# Mutations in a minibinder against dihydrofolate reductase

The target is dihydrofolate reductase.

Target sequence: MTKVTLYIAASLDGYIARSDGGIDWLSILDIEEEDYGYTDFYESIDAIVMGSKTYEVGLGFDKWPYPDKKSFVFTQRHLKSDREDVVFVSDTVQQALANIEAQGLENIWLVGGGALINSFLQHNLIDEYIISIIPTILGGGIQLFPPPTPEEKLELIHSKQYPSGLLQAHYKPIRLG

Starting binder: LTEEEREELVRRLFDRLFAMAGGILNRDANRPLLRRIYRRVMYGAPADADPYADADADEDAAFDAFLDRFYRR

Predicted starting complex, target first:
């Protein structure tokens, strides 16, 4: 069984970036002394799923930002990578997850971008939400859950507050089936 | 810390920031933020420093060179 986790930071009012992609408001994350559980989370995952724009951002870095994890890049384009840990997939999100499970990969990080997150939401494919709530009201920007987003009831599993004012919340969907 | 060690710290901070931002990077929109982080780590500038404040021209040239190496266009 796979477990898909959305691990991401958002403003109190539900944005992940300014309209132009600005993330200056995430500055409380830019200190070495506190990683808000990121290292432990990264060690816990087996695989990464991302959209093609997120993949292209990663290629711009002088070092690939997702070392030692298999990355599945959703795209309809015929792309090639020199990296053995990058696989391009054109399947539906449901079929891709079934194939990932068949490889014995269980803990999956859904990195983004917004279109891929929305696709997973539309099919109820997110099993855990680890949301780092930044103590800022942005008032606009790129939404974490842009309408239309299916309504989903969540159970709070755990939360942790930090001296910075960041609140990290762990939610799981309530699924009665 | 040596200059190389400080640059590696900057790289780690940038990497973590973008990873927790859902893999979104807009280099141009985030240049002031990246410059502020760079100057804080490399030269000890205050964390609340104005990212648009005047700086030594050599410091800005070093930042631009670092940014071009860190993220290829």
């Amino acid at each position: 069984m796979t477990k898909v986790t959305l691990y991401i930071a958002a403003s109190l009012d539900g944005y992940i970036a300014r309209s132009d992609g600005g993330i200056d408001w995430l500055s409380i994350l830019d200190i070495e002394e506190e990683d808000y559980g990121y290292t432990d989370f990264y060690e816990s995952i087996d695989a990464i799923v991302m959209g093609s724009k997120t993949y292209e951002v990663g290629l711009g870095f002088d070092k690939w930002p997702y070392p030692d994890k298999k990355s599945f890049v959703f795209t309809q384009r015929h792309l090639k990578s020199d990296r053995e840990d990058v696989v391009f997939v054109s399947d539906t999100v449901q079929q891709a997850l079934a194939n990932i499970e068949a490889q014995g990969l269980e803990n999956i990080w859904l990195v983004g971008g917004g279109a891929l997150i929305n696709s997973f939401l539309q099919h109820n494919l997110i099993d855990e939400y680890i949301i780092s709530i930044i103590p800022t009201i942005l008032g606009g920007g790129i939404q974490l859950f842009p309408p239309p987003t299916p309504e989903e009831k969540l159970e709070l599993i755990h939360s942790k507050q930090y001296p910075s004012g960041l609140l990290q919340a762990h939610y799981k969907p309530i699924r009665l089936g | 810390l040596t200059e190389e060690e400080r640059e590696e710290l900057v790289r780690r901070l940038f990497d973590r920031l973008f990873a927790m931002a859902g893999g979104i990077l807009n280099r141009d929109a985030n240049r002031p933020l990246l410059r502020r982080i760079y100057r804080r780590v490399m030269y000890g500038a205050p964390a609340d420093a104005d990212p648009y404040a005047d700086a030594d021209a050599d410091e800005d040239a070093a930042f631009d060179a670092f940014l071009d190496r860190f993220y290829r266009r």

All structures here are computed, and every binding outcome is a prediction drawn from a modelled interface, not a measurement.

## 1. Leu17 to Phe

Binder Leu17, in the first helix, packs against target Leu26 and Leu29. With Phe in place, the binder is predicted to match the starting design, which remains the running best. The ring adds target Ile23, Ser27 and Asp30, but losses elsewhere, including binder Arg12's salt bridge, may offset this.

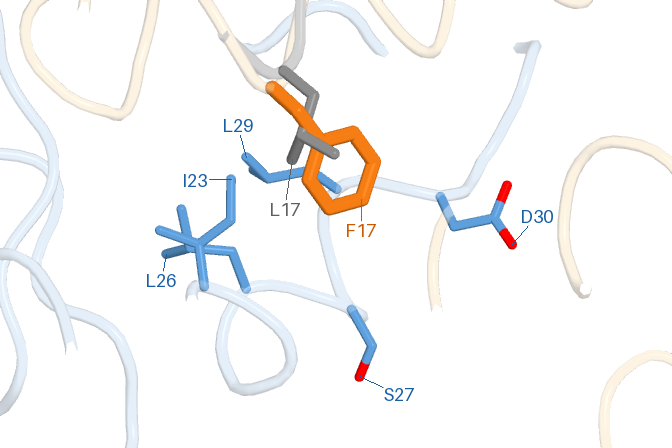
Leu17 to Phe near target Ile23, Leu26, Leu29 and Asp30, with the old side chain gray, the new one orange and target residues blue. Here and below, any dashes link polar atoms that lie close in one sampled model; the description keeps to bonds found in a majority of the models.

## 2. Arg72 to Leu

Near the binder's C-terminus, Arg72 forms a backbone hydrogen bond with target Gly60. Predicted binding stays put on mutation to Leu. The new residue only grazes that glycine, suggesting that the bond contributes little.

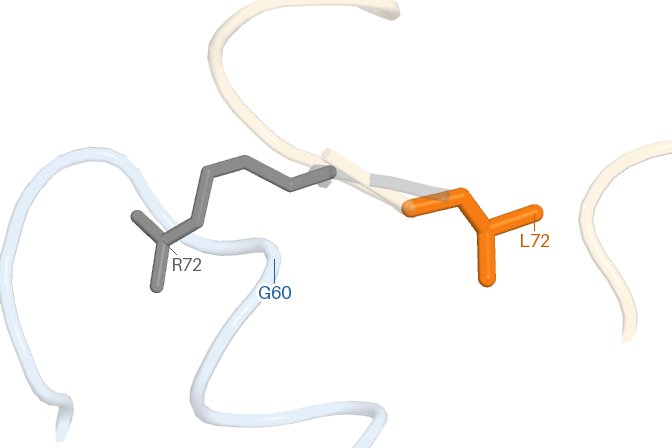
Arg72 to Leu beside target Gly60, with the old binder superimposed on the new pose.

## 3. Met20 to Phe and Ala21 to Val

In the binder's first helix, Met20 touches target Tyr7 and Leu29 and hydrogen-bonds to the Ala9 backbone, while Ala21 touches target Ile23. Together, the mutations leave predicted binding unchanged. Phe20 adds packing against target Ala9 and Tyr36, and Val21 keeps Ile23. Both may be neutral, or their effects may cancel.

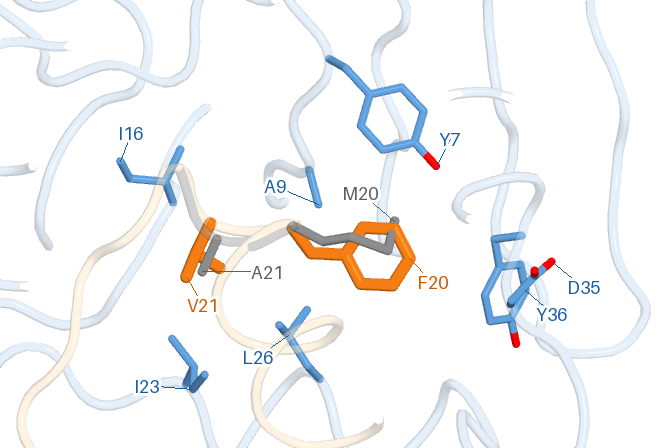
Met20 to Phe and Ala21 to Val near target Tyr7, Ala9, Ile23 and Tyr36.

## 4. Glu8 to Tyr

Binder Glu8, early in the first helix, forms a salt bridge with target Lys63. With Tyr there, the mutant is expected to match the running best. Tyr8 finds no stable partner, so the charge pair appears dispensable.

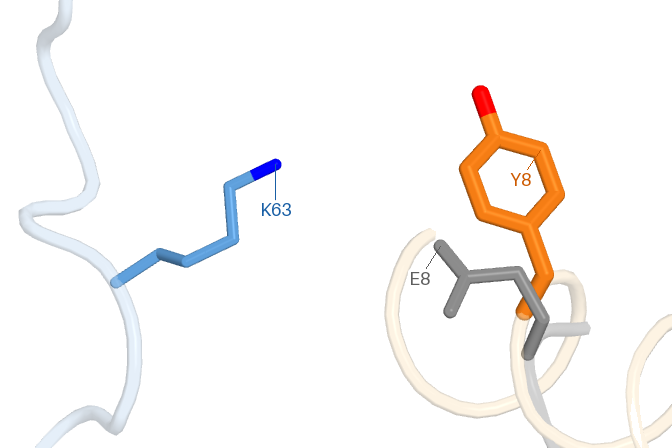
Glu8 to Tyr near target Lys63.

## 5. Phe14 to Tyr

Binder Phe14, in the first helix, has no steady contact with the target. Predicted binding rises sharply with Tyr, and this mutant becomes the running best. Tyr14 packs against target Phe61, while binder Phe18 gains target Tyr66 and binder Arg27 hydrogen-bonds to the target Gly60 backbone. The hydroxyl shows no bond to the target, so the gain may reflect better seating against this aromatic loop.

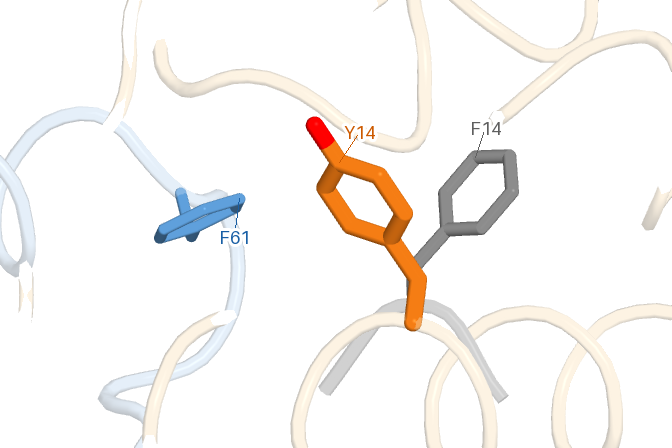
Phe14 to Tyr beside target Phe61.

## 6. Ala29 to Met

Binder Ala29, in the second helix, rests against target Asp20. Met hurts predicted binding severely. It touches the same aspartate, while binder Arg16 changes partners some distance away. The longer chain may disturb the fit, though the contacts do not explain so large a loss.

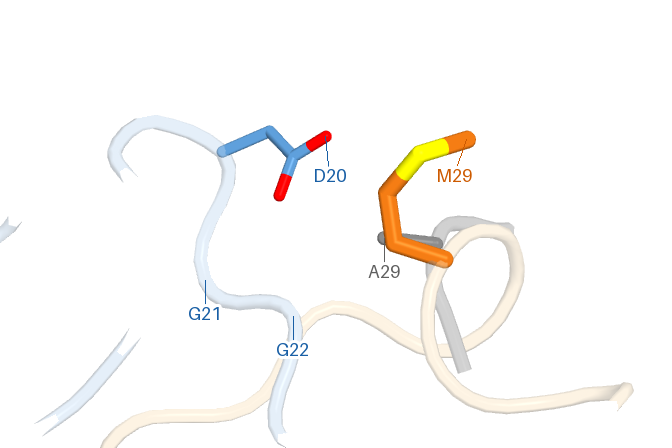
Ala29 to Met near target Asp20, Gly21 and Gly22.

## 7. Arg40 to Val and Tyr71 to Arg

Binder Arg40, in the second helix, holds target Asp30 through a salt bridge and a backbone hydrogen bond, and Tyr71, in the binder's tail, packs against target Phe61. With both mutations, the binder is predicted to fall far below the running best. No reliable binding arrangement emerges. Losing the charge pair, the aromatic packing or both could be responsible.

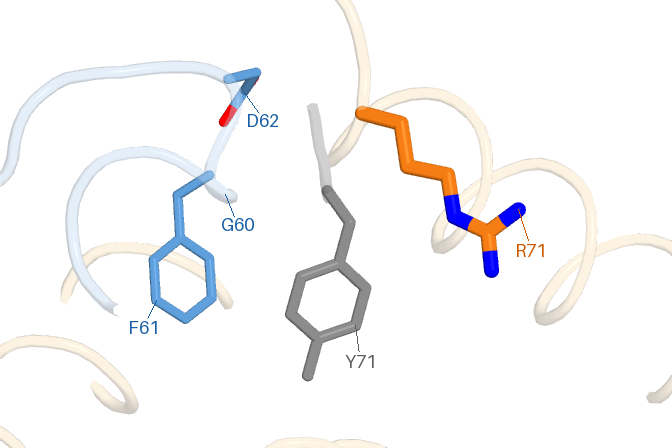
Tyr71 to Arg near target Gly60, Phe61 and Asp62.

## 8. Phe18 to Tyr

Binder Phe18, in the first helix, lies against target Val57, Phe61, Pro65 and Tyr66. Predicted binding holds steady with Tyr, which is not carried forward. Tyr18 keeps that packing and hydrogen-bonds to the backbone of target Thr54 and Gly58, perhaps only repaying the cost of taking its hydroxyl out of water.

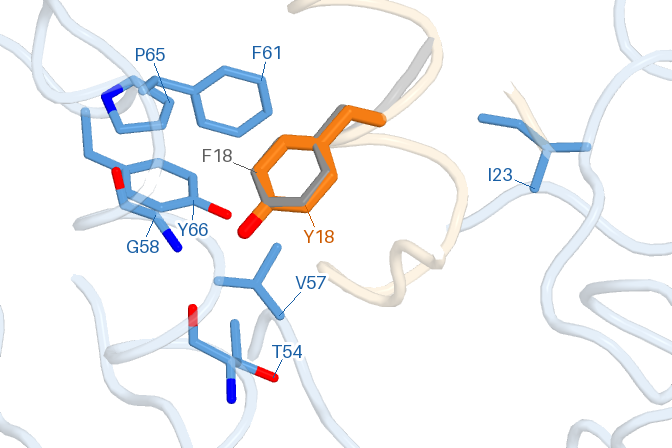
Phe18 to Tyr among target Thr54, Val57, Gly58, Phe61, Pro65 and Tyr66.

## 9. Ala21 to Trp

Binder Ala21 ends the first helix against target Ile23. Trp is very damaging to predicted binding, and the mutant cannot be placed with confidence. Since Val was accommodated alongside Phe20, the site probably has some room, but too little for an indole ring.

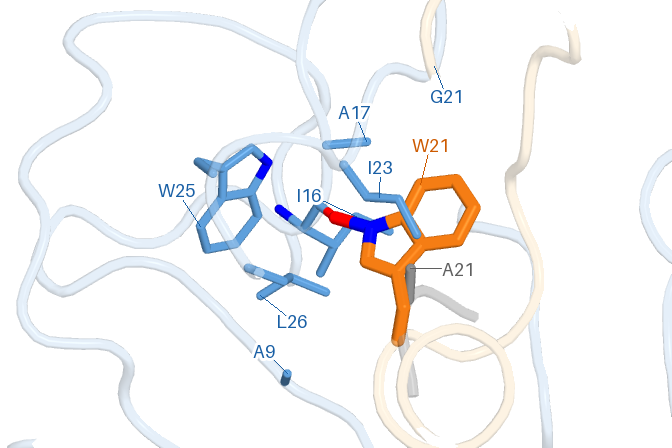
Ala21 to Trp near target Ile16, Ile23, Trp25 and Leu26.

## 10. Met20 to Phe

In the running best, binder Met20 packs against target Tyr7, Ala9 and Leu29. With Phe in place, the binder is predicted to outperform the running best, and replaces it. The ring keeps the backbone bond to target Ala9 and also reaches Tyr38 and Ser132, plausibly filling a largely hydrophobic pocket better. Mutant 3 may have missed this gain because it carried Val21 or lacked Tyr14.

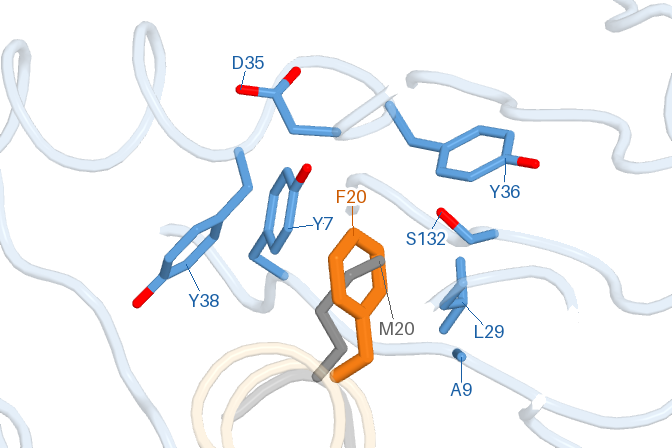
Met20 to Phe among target Tyr7, Ala9, Leu29, Tyr38 and Ser132.

## 11. Phe18 to Tyr and Gly22 to Glu

Binder Phe18 packs around target Phe61, and Gly22, in the loop after the first helix, lightly brushes target Ile8, Thr54 and Val111 to Gly113. Predicted binding drops steeply with this pair, leaving no trustworthy model of the complex. Tyr18 alone was neutral earlier, so Glu22 is the likelier cause: it brings bulk and charge to a position that may have room for neither.

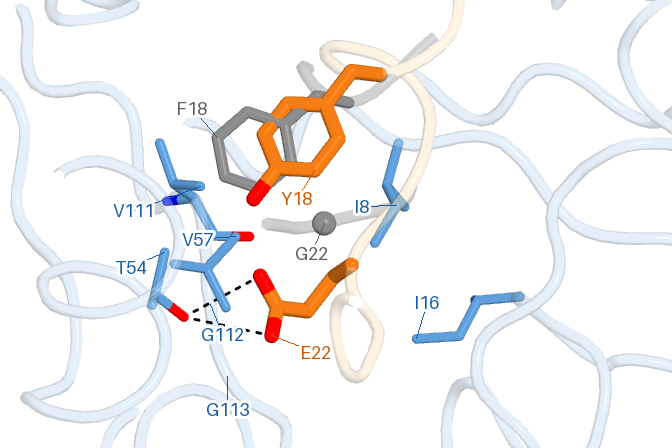
Phe18 to Tyr and Gly22 to Glu near target Ile8, Thr54, Val57 and Val111 to Gly113.

## 12. Arg16 to Leu

From the first helix, binder Arg16 hydrogen-bonds to the backbone of target Leu29, Ile31 and Glu34 and touches Asp35. Leu hurts predicted binding. It packs against target Asp35 and Tyr38, but its side chain cannot donate hydrogen bonds, which probably loosens the hold on this acidic loop.

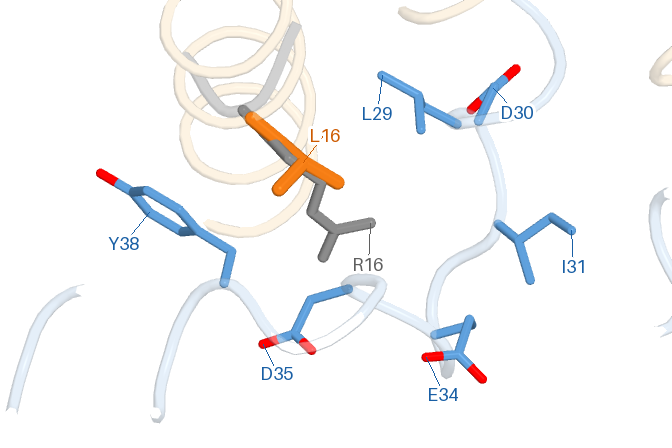
Arg16 to Leu near target Leu29, Ile31, Glu34, Asp35 and Tyr38.

## 13. Asp15 to Phe and Phe18 to Leu

Binder Asp15 only skims target Pro65, while Phe18, a helical turn away, touches target Val57, Gly58, Phe61, Pro65 and Tyr66. With both mutations, the binder is predicted to surpass the running best and takes its place. Phe15 packs against target Phe61, Lys63 and Pro65, while the smaller Leu18 keeps only Phe61 and Pro65. Sharing this patch between two nonpolar residues may cover it better, but neither mutation can be credited alone.

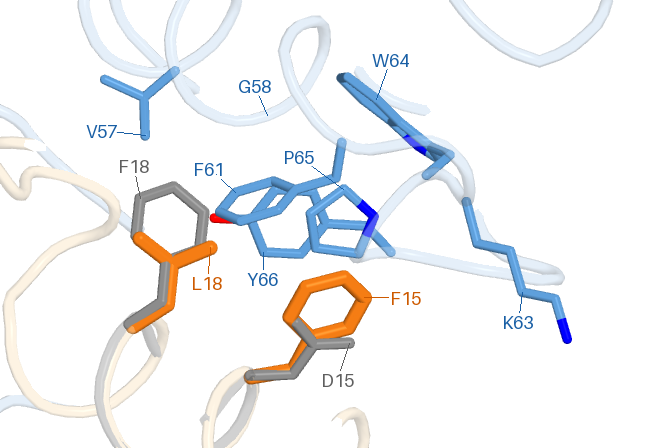
Asp15 to Phe and Phe18 to Leu near target Phe61, Lys63, Pro65 and Tyr66.

## 14. Leu25 to Glu

Binder Leu25, in the loop between the first two helices, touches target Ile23 and Val57. Predicted binding stays level with Glu, so Leu is retained. Glu25 contacts target Val57 and Phe61, perhaps packing through its methylene groups while its charge stays solvated.

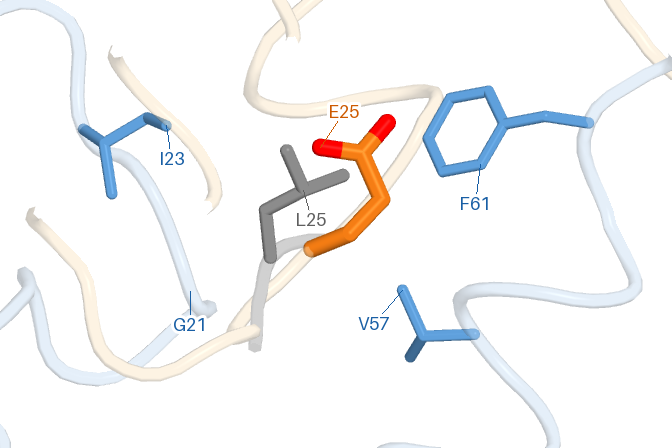
Leu25 to Glu near target Ile23, Val57 and Phe61.

## 15. Phe70 to Glu

Binder Phe70, in the third helix, packs against target Phe61 and forms a backbone hydrogen bond with Asp62. Glu weakens predicted binding. The bond survives, but both this position and binder Leu18 lose target Phe61, suggesting that the ring helps hold a nonpolar cluster together.

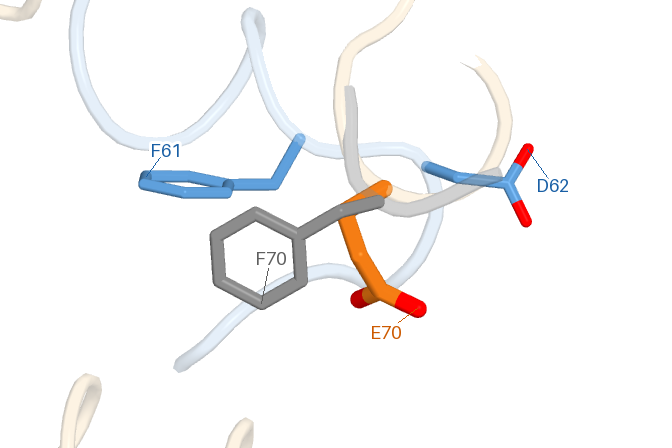
Phe70 to Glu beside target Phe61 and Asp62.

## 16. Leu17 to Phe and Phe20 to Glu

Binder Leu17 touches target Leu26, Leu29 and Asp30, and Phe20 occupies the pocket by target Tyr7 and Tyr38. This mutant is predicted to underperform the running best. Phe17 trades target Leu26 for Ser27, and Glu20 keeps only the backbone bond to target Ala9. As Phe17 alone was neutral earlier, the lost pocket packing is the likelier cause.

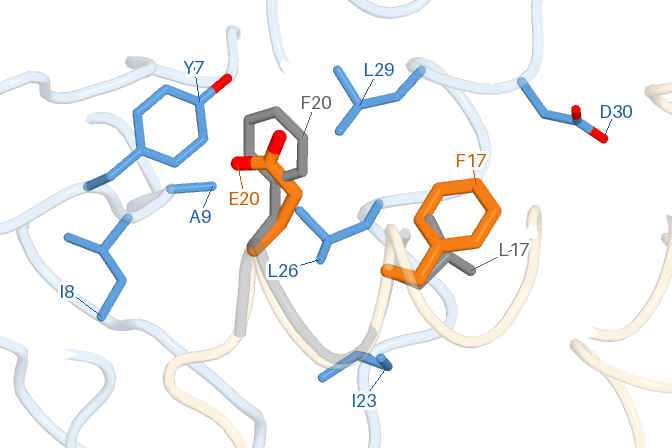
Leu17 to Phe and Phe20 to Glu near target Tyr7, Ala9, Leu26, Leu29 and Asp30.

## 17. Leu13 to Lys

Binder Leu13, in the first helix, packs against target Asp30 and Ile31. Predicted binding is about the same with Lys, which is not kept. Lys13 gains a salt bridge with target Asp30 but loses Ile31, an apparently even exchange.

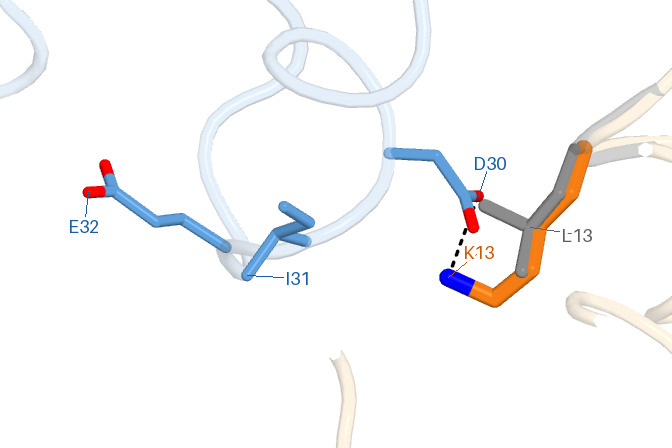
Leu13 to Lys near target Asp30, Ile31 and Glu32.

## The best design and what the target favors

Mutant 13 is the best overall, carrying Phe14 to Tyr, Asp15 to Phe, Phe18 to Leu and Met20 to Phe. It is predicted to bind far better than the starting design, with a confidently modelled interface.

Final binder: LTEEEREELVRRLYFRLLAFAGGILNRDANRPLLRRIYRRVMYGAPADADPYADADADEDAAFDAFLDRFYRR

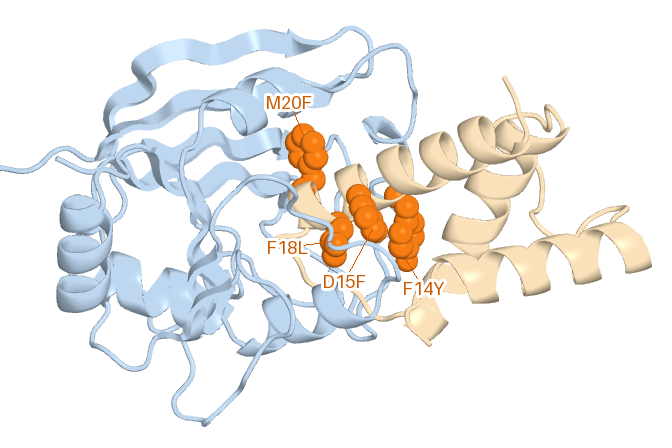
The final complex, with the target pale blue, the binder pale orange and side chains that differ from the start as orange spheres.

The predictions favor aromatic and nonpolar side chains around target Phe61 and Pro65, supplied by binder Tyr14, Phe15, Leu18 and Phe70. They also favor Phe at binder position 20, in the pocket lined by target Tyr7, Ala9, Leu29 and Tyr38. The target's acidic loop suits a hydrogen-bond donor, binder Arg16, directed at its backbone. Binder Arg40 and Tyr71 are worth keeping, although they were only changed together.

Binder positions 8, 13, 17, 25 and 72 tolerate the substitutions tried, and an extra hydrogen bond or salt bridge does not by itself improve predicted binding. The predictions argue against bulky residues at binder positions 21 and 29, against Glu at 70, and, on the weaker evidence of paired mutations, against Glu at 20 or in place of Gly22.